Mutating a minibinder against a Pseudomonas thioredoxin family protein

The starting design is a 65-residue minibinder that lays its second strand alongside a strand of the target, a thioredoxin family protein from Pseudomonas. Its helix rests against an adjoining surface. Every structure and outcome described here is computed, not measured.

Target sequence: MVLEFSSPGFNEHDEANKSKRTGSILDELAPEFAGRVVMLRVPVDTSPATAQNYNVTVTPTVIFLKSGKKIEEAADFHLKSWFRAKLNELLSLKE

Starting design: GKLRFEIRFYKKGSSTPIEVLEGTAEVDPKDKKEIKKIAESLRKEVEKALAKNKDYTFSIIPELQ

Structure prediction before any mutation:
């Protein structure tokens, strides 16, 4: 399961802009991993308890969960190729 | 195609959600077995990862079939 922590966007040049780009990257990747990945978006302004539980202090942040455990964290912006490689790596793990 | 849903968290005894998450899963909308499998897996993941607190319940809207 993939948690995308995002800031709402009225500002095109900061965390909101990067959050929109990260959301678009994950939307573009989703078909490549059909049936294997669920994507959740956590708006940090309306879901502060969830953001606190994962110690998210910067957006975008993407947290990768397997069997309820955090197995990877991507703080700040990353390219689509980085996310594709990471998902392939993490989906190949046992447990 | 994309399945779109929300996860709504509630304090026990409340009908007003305290947090709402937006979710998607890429699945063939005609594959009802796959959709049911994803829904079962999602509920377990949410219970383990997001709803660990005994004081909260959650629902997935709409119900995945």
């Amino acid at each position: 399961m993939v948690l995308e922590f995002s800031s709402p966007g009225f500002n095109e040049h900061d965390e909101a802009n990067k959050s929109k780009r990260t959301g678009s990257i994950l939307d573009e990747l989703a078909p490549e991993f059909a049936g294997r990945v669920v994507m959740l978006r956590v708006p940090v302004d309306t879901s502060p308890a969830t953001a606190q539980n994962y110690n998210v202090t910067v957006t975008p942040t993407v947290i990768f969960l397997k069997s309820g455990k955090k197995i990877e964290e991507a703080a700040d912006f990353h390219l689509k190729s980085w996310f594709r490689a990471k998902l392939n790596e993490l989906l190949s793990l046992k447990e | 195609g994309k399945l779109r849903f929300e996860i709504r968290f509630y304090k026990k005894g409340s009908s007003t959600p305290i947090e709402v998450l937006e979710g998607t899963a890429e699945v063939d909308p005609k594959d009802k077995k796959e959709i049911k499998k994803i829904a079962e897996s999602l509920r377990k993941e949410v219970e383990k990862a997001l709803a660990k607190n005994k004081d909260y319940t959650f629902s997935i809207i709409p119900e995945l079939q």

Binder residues Glu22 and Thr24 pair through their backbones with target Arg41 and Met39, while binder Phe5 and Ile7 cover target Leu40. The starting design is the current lead until another beats it. Below, residues belong to the binder unless marked as the target's.

1. Q: What do Glu19Met and Glu45Pro do? Glu19 rests on target Ser47 and Ala49 and hydrogen-bonds to the Thr50 side chain and the Ala49 and Thr50 backbone. Helix residue Glu45 contacts target Met1, Ser67 and Gly68. A: The design is a far poorer predicted binder, with no reliable placement. Methionine probably cannot replace those hydrogen bonds, and proline may distort the helix.

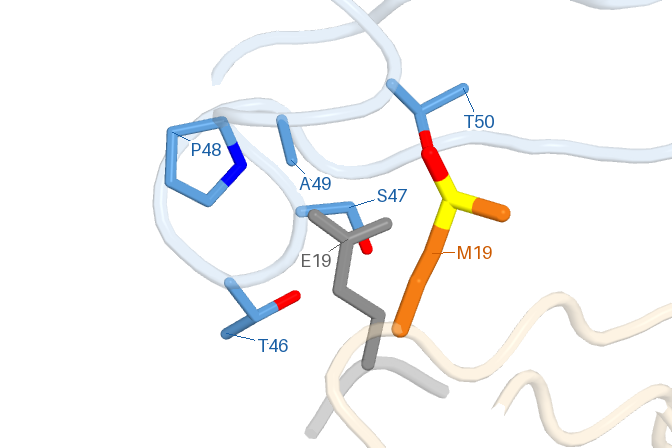
Glu19Met beside target residues Thr46 to Thr50, with the old side chain gray, the new one orange and the target blue. Dashes in these pictures mark polar contacts in a single prediction; a bond that most other predictions lack is treated as absent in the text.

2. Q: How do Glu26Leu and Leu42Met fare? Glu26, on the second strand, lies against target Ala30, Pro31 and Ala34 and bonds backbone to backbone with target Gly35. Leu42, in the helix, grazes target Met1 and Val38. A: Much weaker binding is expected. No dependable pose emerges, and the old contacts do not explain why.

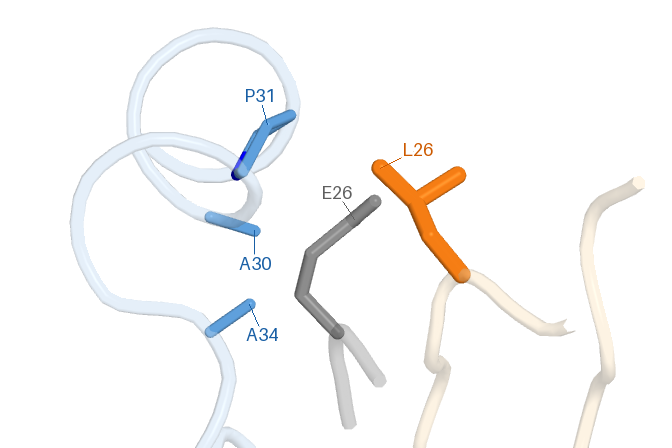
Glu26Leu with target Ala30, Pro31 and Ala34.

3. Q: What about Glu19Asp, Leu21Arg, Glu34Gln and Ala49Ser? Besides Glu19's bonds, these involve Leu21 against target Val42, Glu34 brushing target Gly35, and Ala49 at target Tyr54 and Gly68. A: The set is computed to be strongly unfavorable, leaving the pose uncertain. Arginine may suit the nonpolar valine poorly.

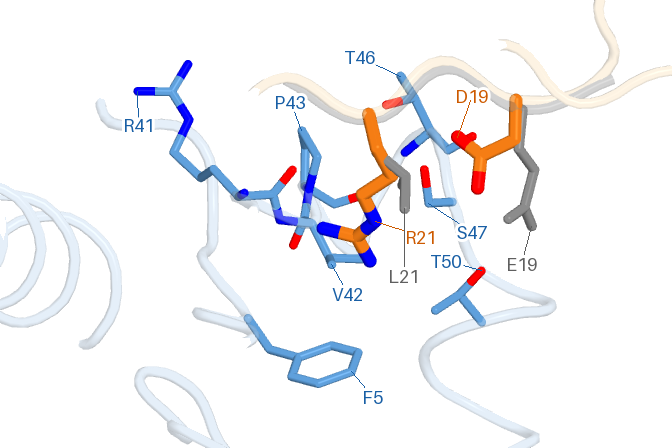
Leu21Arg and Glu19Asp, overlaid on the lead's pose, near target Val42, Ser47 and Thr50.

4. Q: What follows from Glu19Trp, Glu22Met, Lys48Gln and Ala49His? Glu19 bonds to target Thr50, Glu22 pairs with target Arg41, and helix residues Lys48 and Ala49 touch target Gly68. A: They are predicted to destabilize the complex severely, with no settled arrangement. Tryptophan plausibly brings bulk where a hydrogen-bond acceptor is needed.

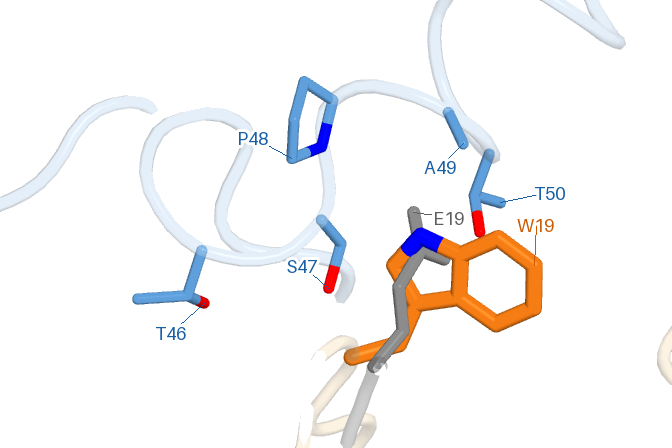
Glu19Trp beside target Ser47, Ala49 and Thr50.

5. Q: How does a design with Glu19Ile, Leu21Lys, Ile38Leu and Glu45Thr compare? The original residues meet target Thr50, Val42, Val38 (lightly) and Ser67, respectively. A: It is a much poorer predicted binder and cannot be placed reliably. Turning a polar contact greasy and a greasy one charged may mismatch both.

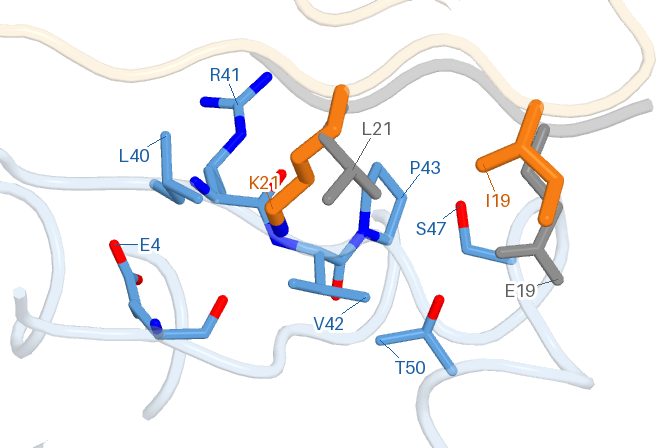
Glu19Ile and Leu21Lys, overlaid on the lead's pose, near target Val42, Ser47 and Thr50.

6. Q: What comes of Glu19Asn, Ala25Gln, Glu26Val and Leu50Glu? Glu19 and Glu26 hold opposite ends of the strand, Ala25 skims target Val37 and Val38, and Leu50 rests on target Leu3 and Tyr54. A: Predicted binding falls sharply, and the pose is unresolved. A charge beside target Leu3 could be costly, though no mutation is tested alone.

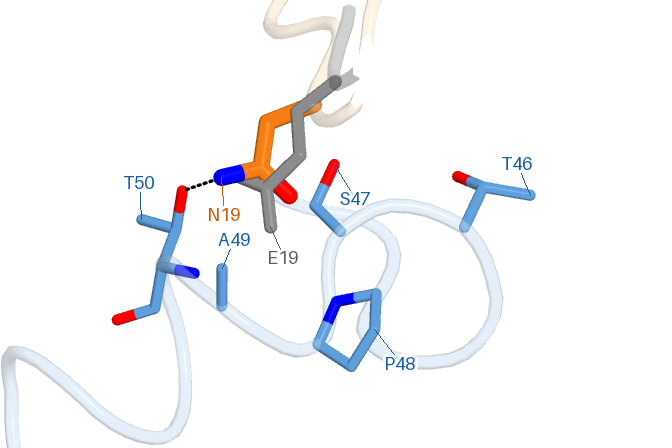
Glu19Asn beside target Ser47, Ala49 and Thr50.

7. Q: What is the effect of Val20Ala, Glu22Ala, Glu26Pro and Leu50Met? Val20 grazes target Pro43 and Ser47, Glu22 and Glu26 make backbone bonds to the target, and Leu50 covers target Leu3. A: The design is expected to be a far weaker binder, lacking a credible pose. Proline has no backbone NH and may disrupt the strand pairing.

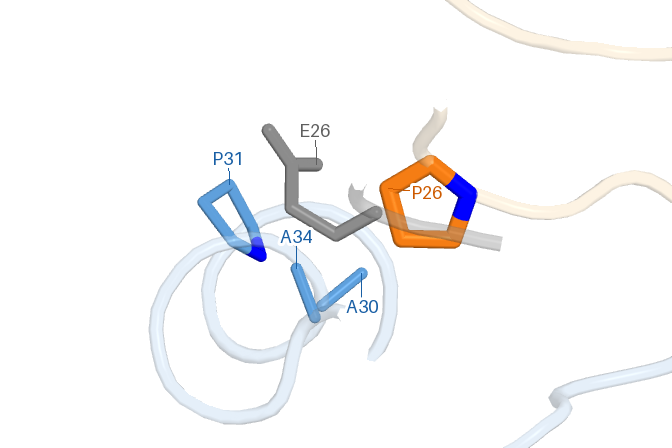
Glu26Pro with target Ala30, Pro31 and Ala34.

8. Q: What happens with Glu34Leu, Leu42Met, Lys48Arg and Leu50Gln, all in the helix? Glu34 and Leu42 make only glancing contact, Lys48 meets target Gly68, and Leu50 meets target Leu3 and Tyr54. A: The combination is computed to be highly unfavorable, with no clear docking. Glutamine's polarity may contribute, but the cause is uncertain.

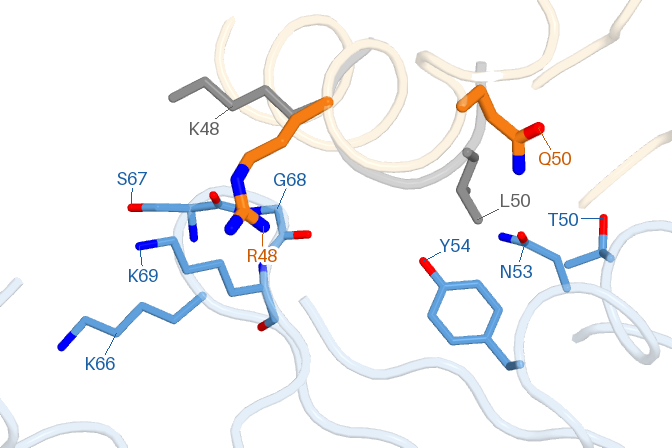
Leu50Gln and Lys48Arg, overlaid on the lead's pose, near target Tyr54, Ser67 and Gly68.

9. Q: Where do Glu19Met, Val20Ile, Thr24Ile and Glu34His take the design? Glu19 bonds to target Thr50 and Thr24 pairs with target Met39, while Val20 and Glu34 hardly reach the target. A: It becomes a far poorer predicted binder, with no trustworthy pose. Losing Glu19's carboxylate is again a suspect.

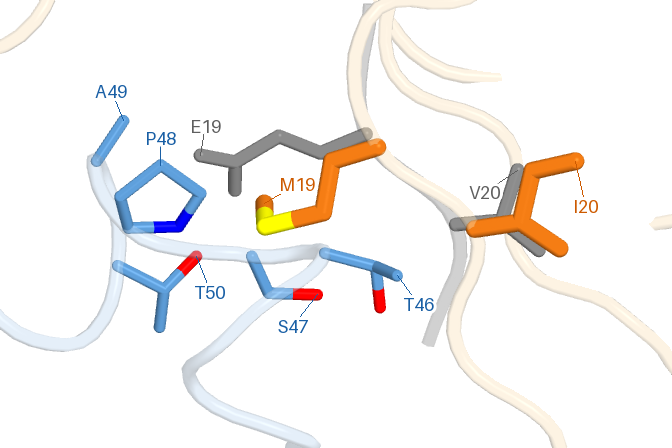
Glu19Met and Val20Ile beside target Thr46 to Thr50.

10. Q: How do Lys2Asp, Glu19Met, Val20Trp and Leu50Tyr do? Lys2, on the first strand, forms a salt bridge with target Asp27. Glu19 and Val20 lie by target Ser47, and Leu50 by target Tyr54. A: They are predicted to destabilize the complex greatly, and its geometry is unclear. Beyond the lost carboxylate at 19, Asp2 may repel target Asp27.

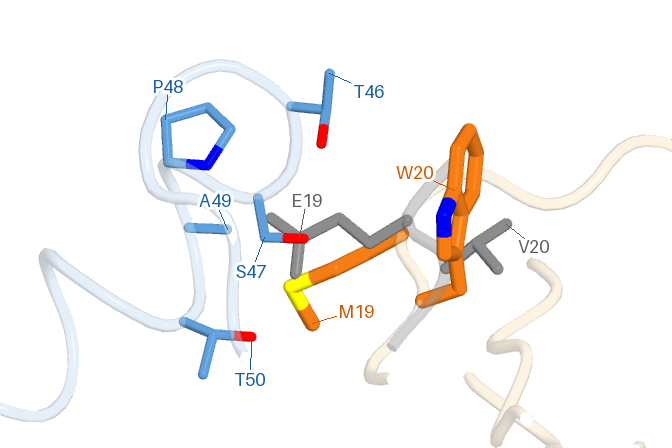
Glu19Met and Val20Trp, overlaid on the lead's pose, beside target Thr46 to Thr50.

11. Q: And Lys2Val, Phe5Tyr, Glu26Arg and Leu50Lys? Lys2 pairs with target Asp27, Phe5 covers target Val38 and Leu40, Glu26 meets target Pro31, and Leu50 meets target Leu3. A: A much weaker binder is expected, with no firm placement. Polar groups at 5 and 50 may sit badly on these hydrophobic patches.

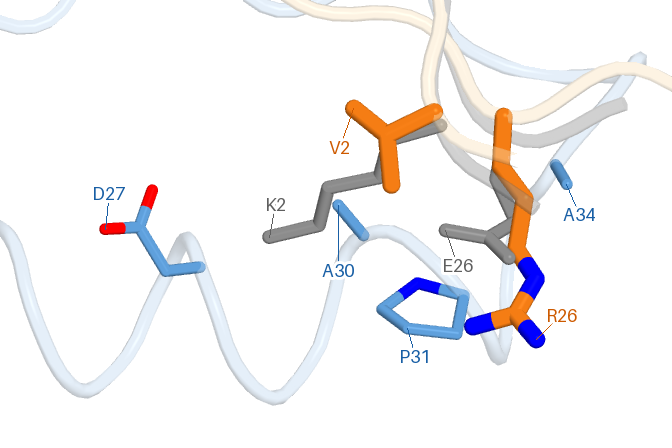
Glu26Arg and Lys2Val with target Asp27, Ala30, Pro31 and Ala34.

12. Q: What do Glu19Asp, Val20Ala, Glu22Met and Glu26Ser bring? The old residues line the second strand, meeting target Thr50, Pro43 (faintly), Arg41 and Pro31, respectively. A: The set is computed to be very unfavorable and yields no reliable pose. Alanine favors strands less than valine does, which might loosen this edge.

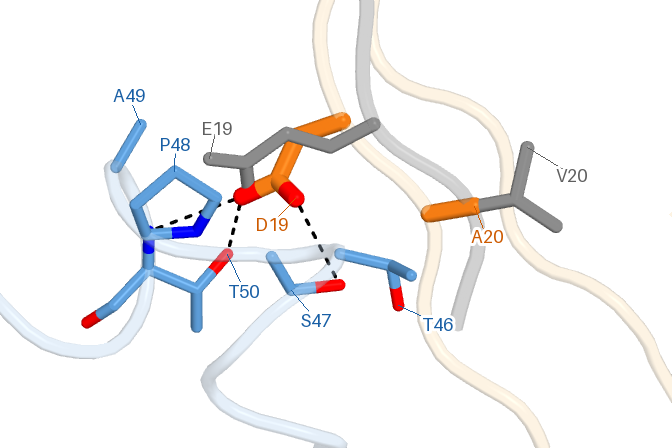
Glu19Asp and Val20Ala beside target Thr46 to Thr50.

13. Q: How about Glu19Asp, Ala25Val, Glu45Ala and Ala49Met? Glu19 bonds to target Thr50, Ala25 skims target Val37 and Val38, Glu45 bonds to target Ser67 and Gly68, and Ala49 meets target Tyr54 and Gly68. A: Predicted binding is about unchanged, so the current lead stays. Asp19 keeps glutamate's contacts, suggesting it is not the sole culprit in designs 3 and 12. Met49 reaches target Leu3, and Val20 gains backbone bonds to target Thr46 and Ser47. These gains may be offset by the lost hydrogen bonds at 24, 26 and 45.

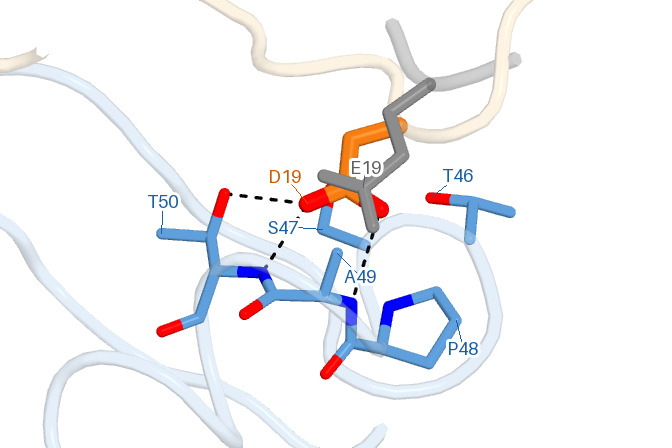
Glu19Asp beside target Thr46 to Thr50.

14. Q: What results from Glu19Ala, Glu22Ile, Glu45Ile and Ala49Pro? The glutamates bond to target Thr50, Arg41 and Ser67, respectively, and Ala49's backbone bonds to target Tyr54. A: This is a far poorer predicted binder, without a convincing pose. Alanine offers no side-chain hydrogen bonds, and proline probably strains the helix.

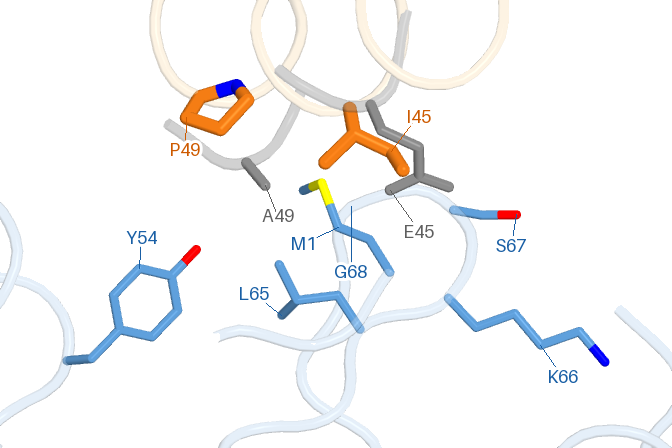
Glu45Ile and Ala49Pro, overlaid on the lead's pose, near target Met1, Tyr54, Ser67 and Gly68.

15. Q: What do Glu19Gln, Glu22Met, Ala49Tyr and Leu50Met change? Glu19 and Glu22 bond to target Thr50 and Arg41, while Ala49 and Leu50 flank target Tyr54. A: They are predicted to destabilize the complex badly, leaving its arrangement in doubt. A neutral amide may be a poor substitute for the acid at 19, and tyrosine may crowd position 49.

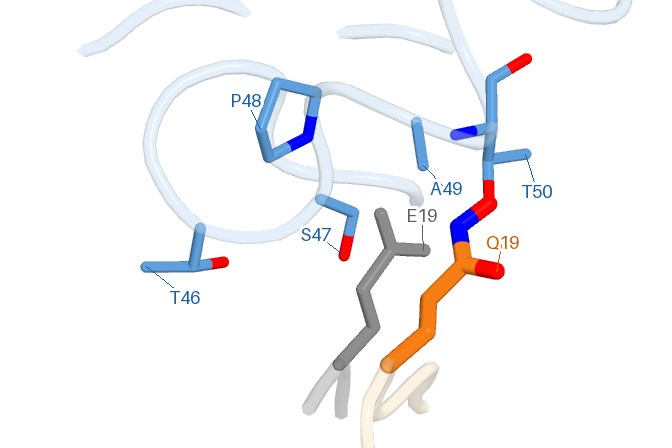
Glu19Gln beside target Ser47, Ala49 and Thr50.

16. Q: How do Ser41Arg and Ala49Met fare in the helix? Ser41 has no stable target contact, and Ala49 meets target Tyr54 and Gly68. A: The design is a better predicted binder and becomes the current lead. Arg41 hydrogen-bonds to the backbone of target Gly35, and Met49 nestles against target Met1, Leu3 and Tyr54. Lys48 gains contact with target Ser67, while Leu50 loses its contacts. Both longer side chains probably reach surface the short ones miss, but their contributions cannot be separated.

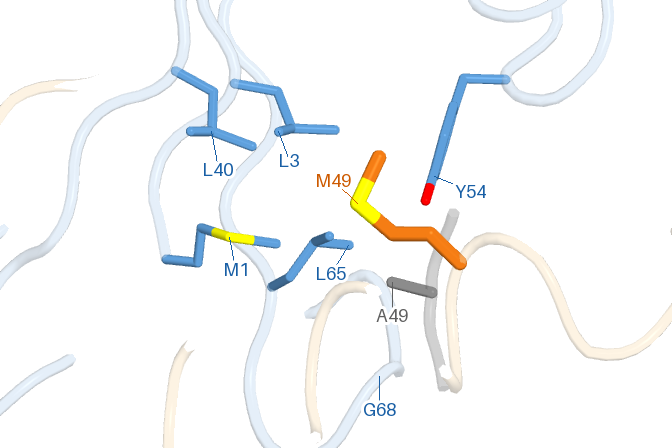
Ala49Met among target Met1, Leu3, Leu40, Tyr54, Leu65 and Gly68.

17. Q: What do Glu19Asp, Leu42His, Asn53Tyr and Tyr56Arg do to this lead? Glu19 bonds to target Ala49 and Thr50, Leu42 grazes target Met1 and Val38, loop residue Asn53 brushes the target's own Asn53, and Tyr56, on the third strand, makes no lasting contact. A: The result is expected to be a stronger binder, and all four mutations carry forward. Asp19 preserves the bonds, His42 settles on target Val38, Tyr53 rests on and hydrogen-bonds to target Asn53, and Arg56 grazes target Ala49 and Asn53. Lys2's salt bridge, Thr24's pairing and Phe5's contact with target Leu40 disappear. Val20 gains the same bonds as in design 13, so the shorter acid may draw this end of the strand closer.

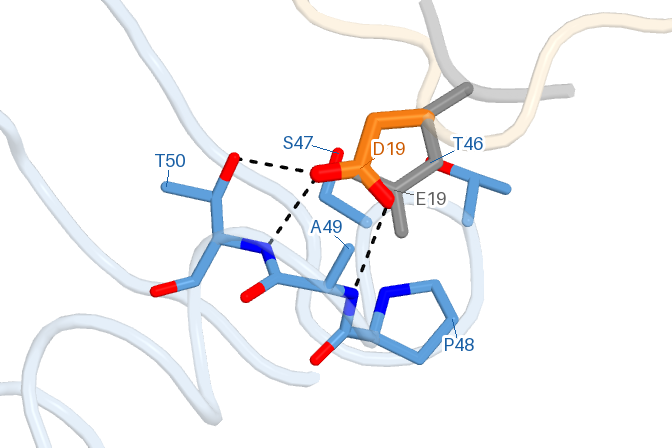
Glu19Asp beside target Thr46 to Thr50.

18. Q: What about Asp19Pro, Arg41Tyr, Lys48Thr and Tyr53Phe? Asp19 bonds to target Ala49 and Thr50, Arg41 now bonds to target Gly35 and Arg36, Lys48 touches target Ser67, and Tyr53 bonds to target Asn53. A: The set is computed to be strongly unfavorable, with no dependable pose. Removing hydrogen-bonding groups at several sites at once is a likely cause.

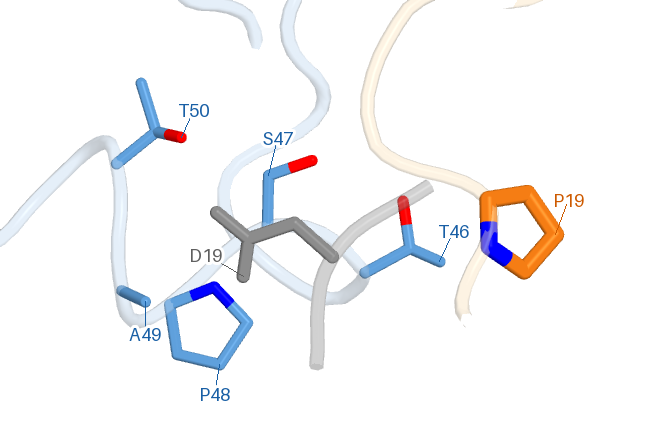
Asp19Pro, overlaid on the lead's pose, beside target Thr46 to Thr50.

19. Q: How do Glu22Arg and Arg56Asn compare? In the current lead, Glu22 makes both a backbone bond and a salt bridge with target Arg41, and Arg56 lightly touches target Ala49 and Asn53. A: The design is a poorer predicted binder, so the lead stays. The backbone bond survives, but the salt bridge goes, as do position 56's contacts and Tyr53's hydrogen bond. Facing one arginine with another probably contributes.

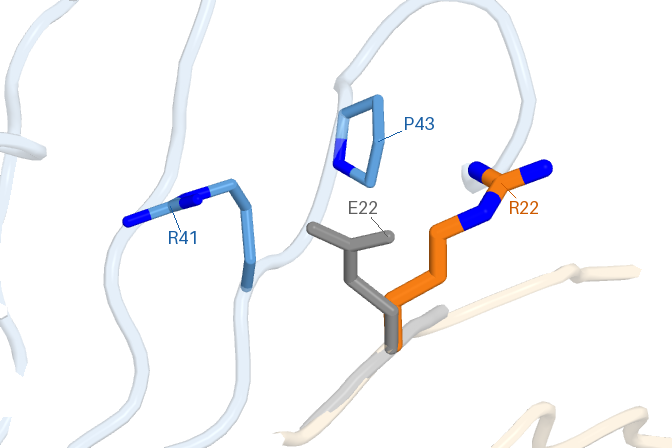
Glu22Arg with target Arg41 and Pro43.

The best design overall is design 17, a far better predicted binder than the start, with a confidently modelled interface. It carries Glu19Asp, Ser41Arg, Leu42His, Ala49Met, Asn53Tyr and Tyr56Arg.

Final sequence: GKLRFEIRFYKKGSSTPIDVLEGTAEVDPKDKKEIKKIAERHRKEVEKMLAKYKDRTFSIIPELQ

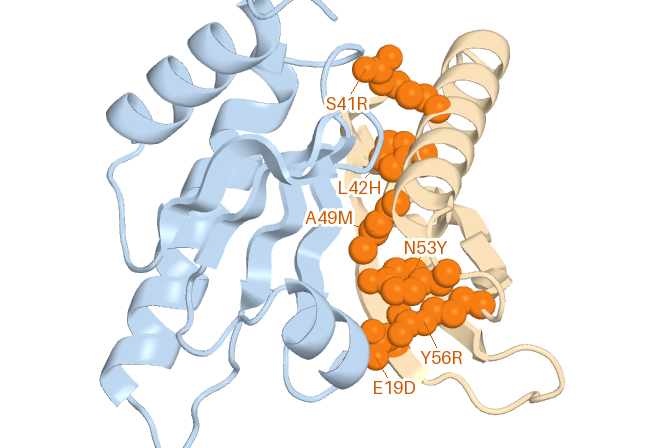
The whole final complex, with the target pale blue, the binder pale orange and side chains that differ from the start as orange spheres.

What does this target want? Along the strand, the predictions favor an acid at 19 for target Ala49 and Thr50, backbone bonding from Val20 to target Thr46 and Ser47, and glutamate at 22 opposite target Arg41. Hydrophobic Ile7, Ile18 and Leu21 cover target Leu40, Ala49 and Val42.

From the helix and the loop after it, they favor a long hydrogen-bond donor at 41 for target Gly35 and Arg36, a flexible hydrophobe at 49 for target Met1, Leu3 and Leu65, and tyrosine at 53 for target Asn53. His42, Glu45 and Lys48 add packing against target Val38, Met1 and Ser67.

The predictions argue against losing the acid at 19, positive charge at 21 or 22, and proline in the paired strand or helix. Every design mutating Glu26 or Leu50 also fares badly, although neither is among the final design's main contacts. Since mutations always come in groups, these preferences remain inferences.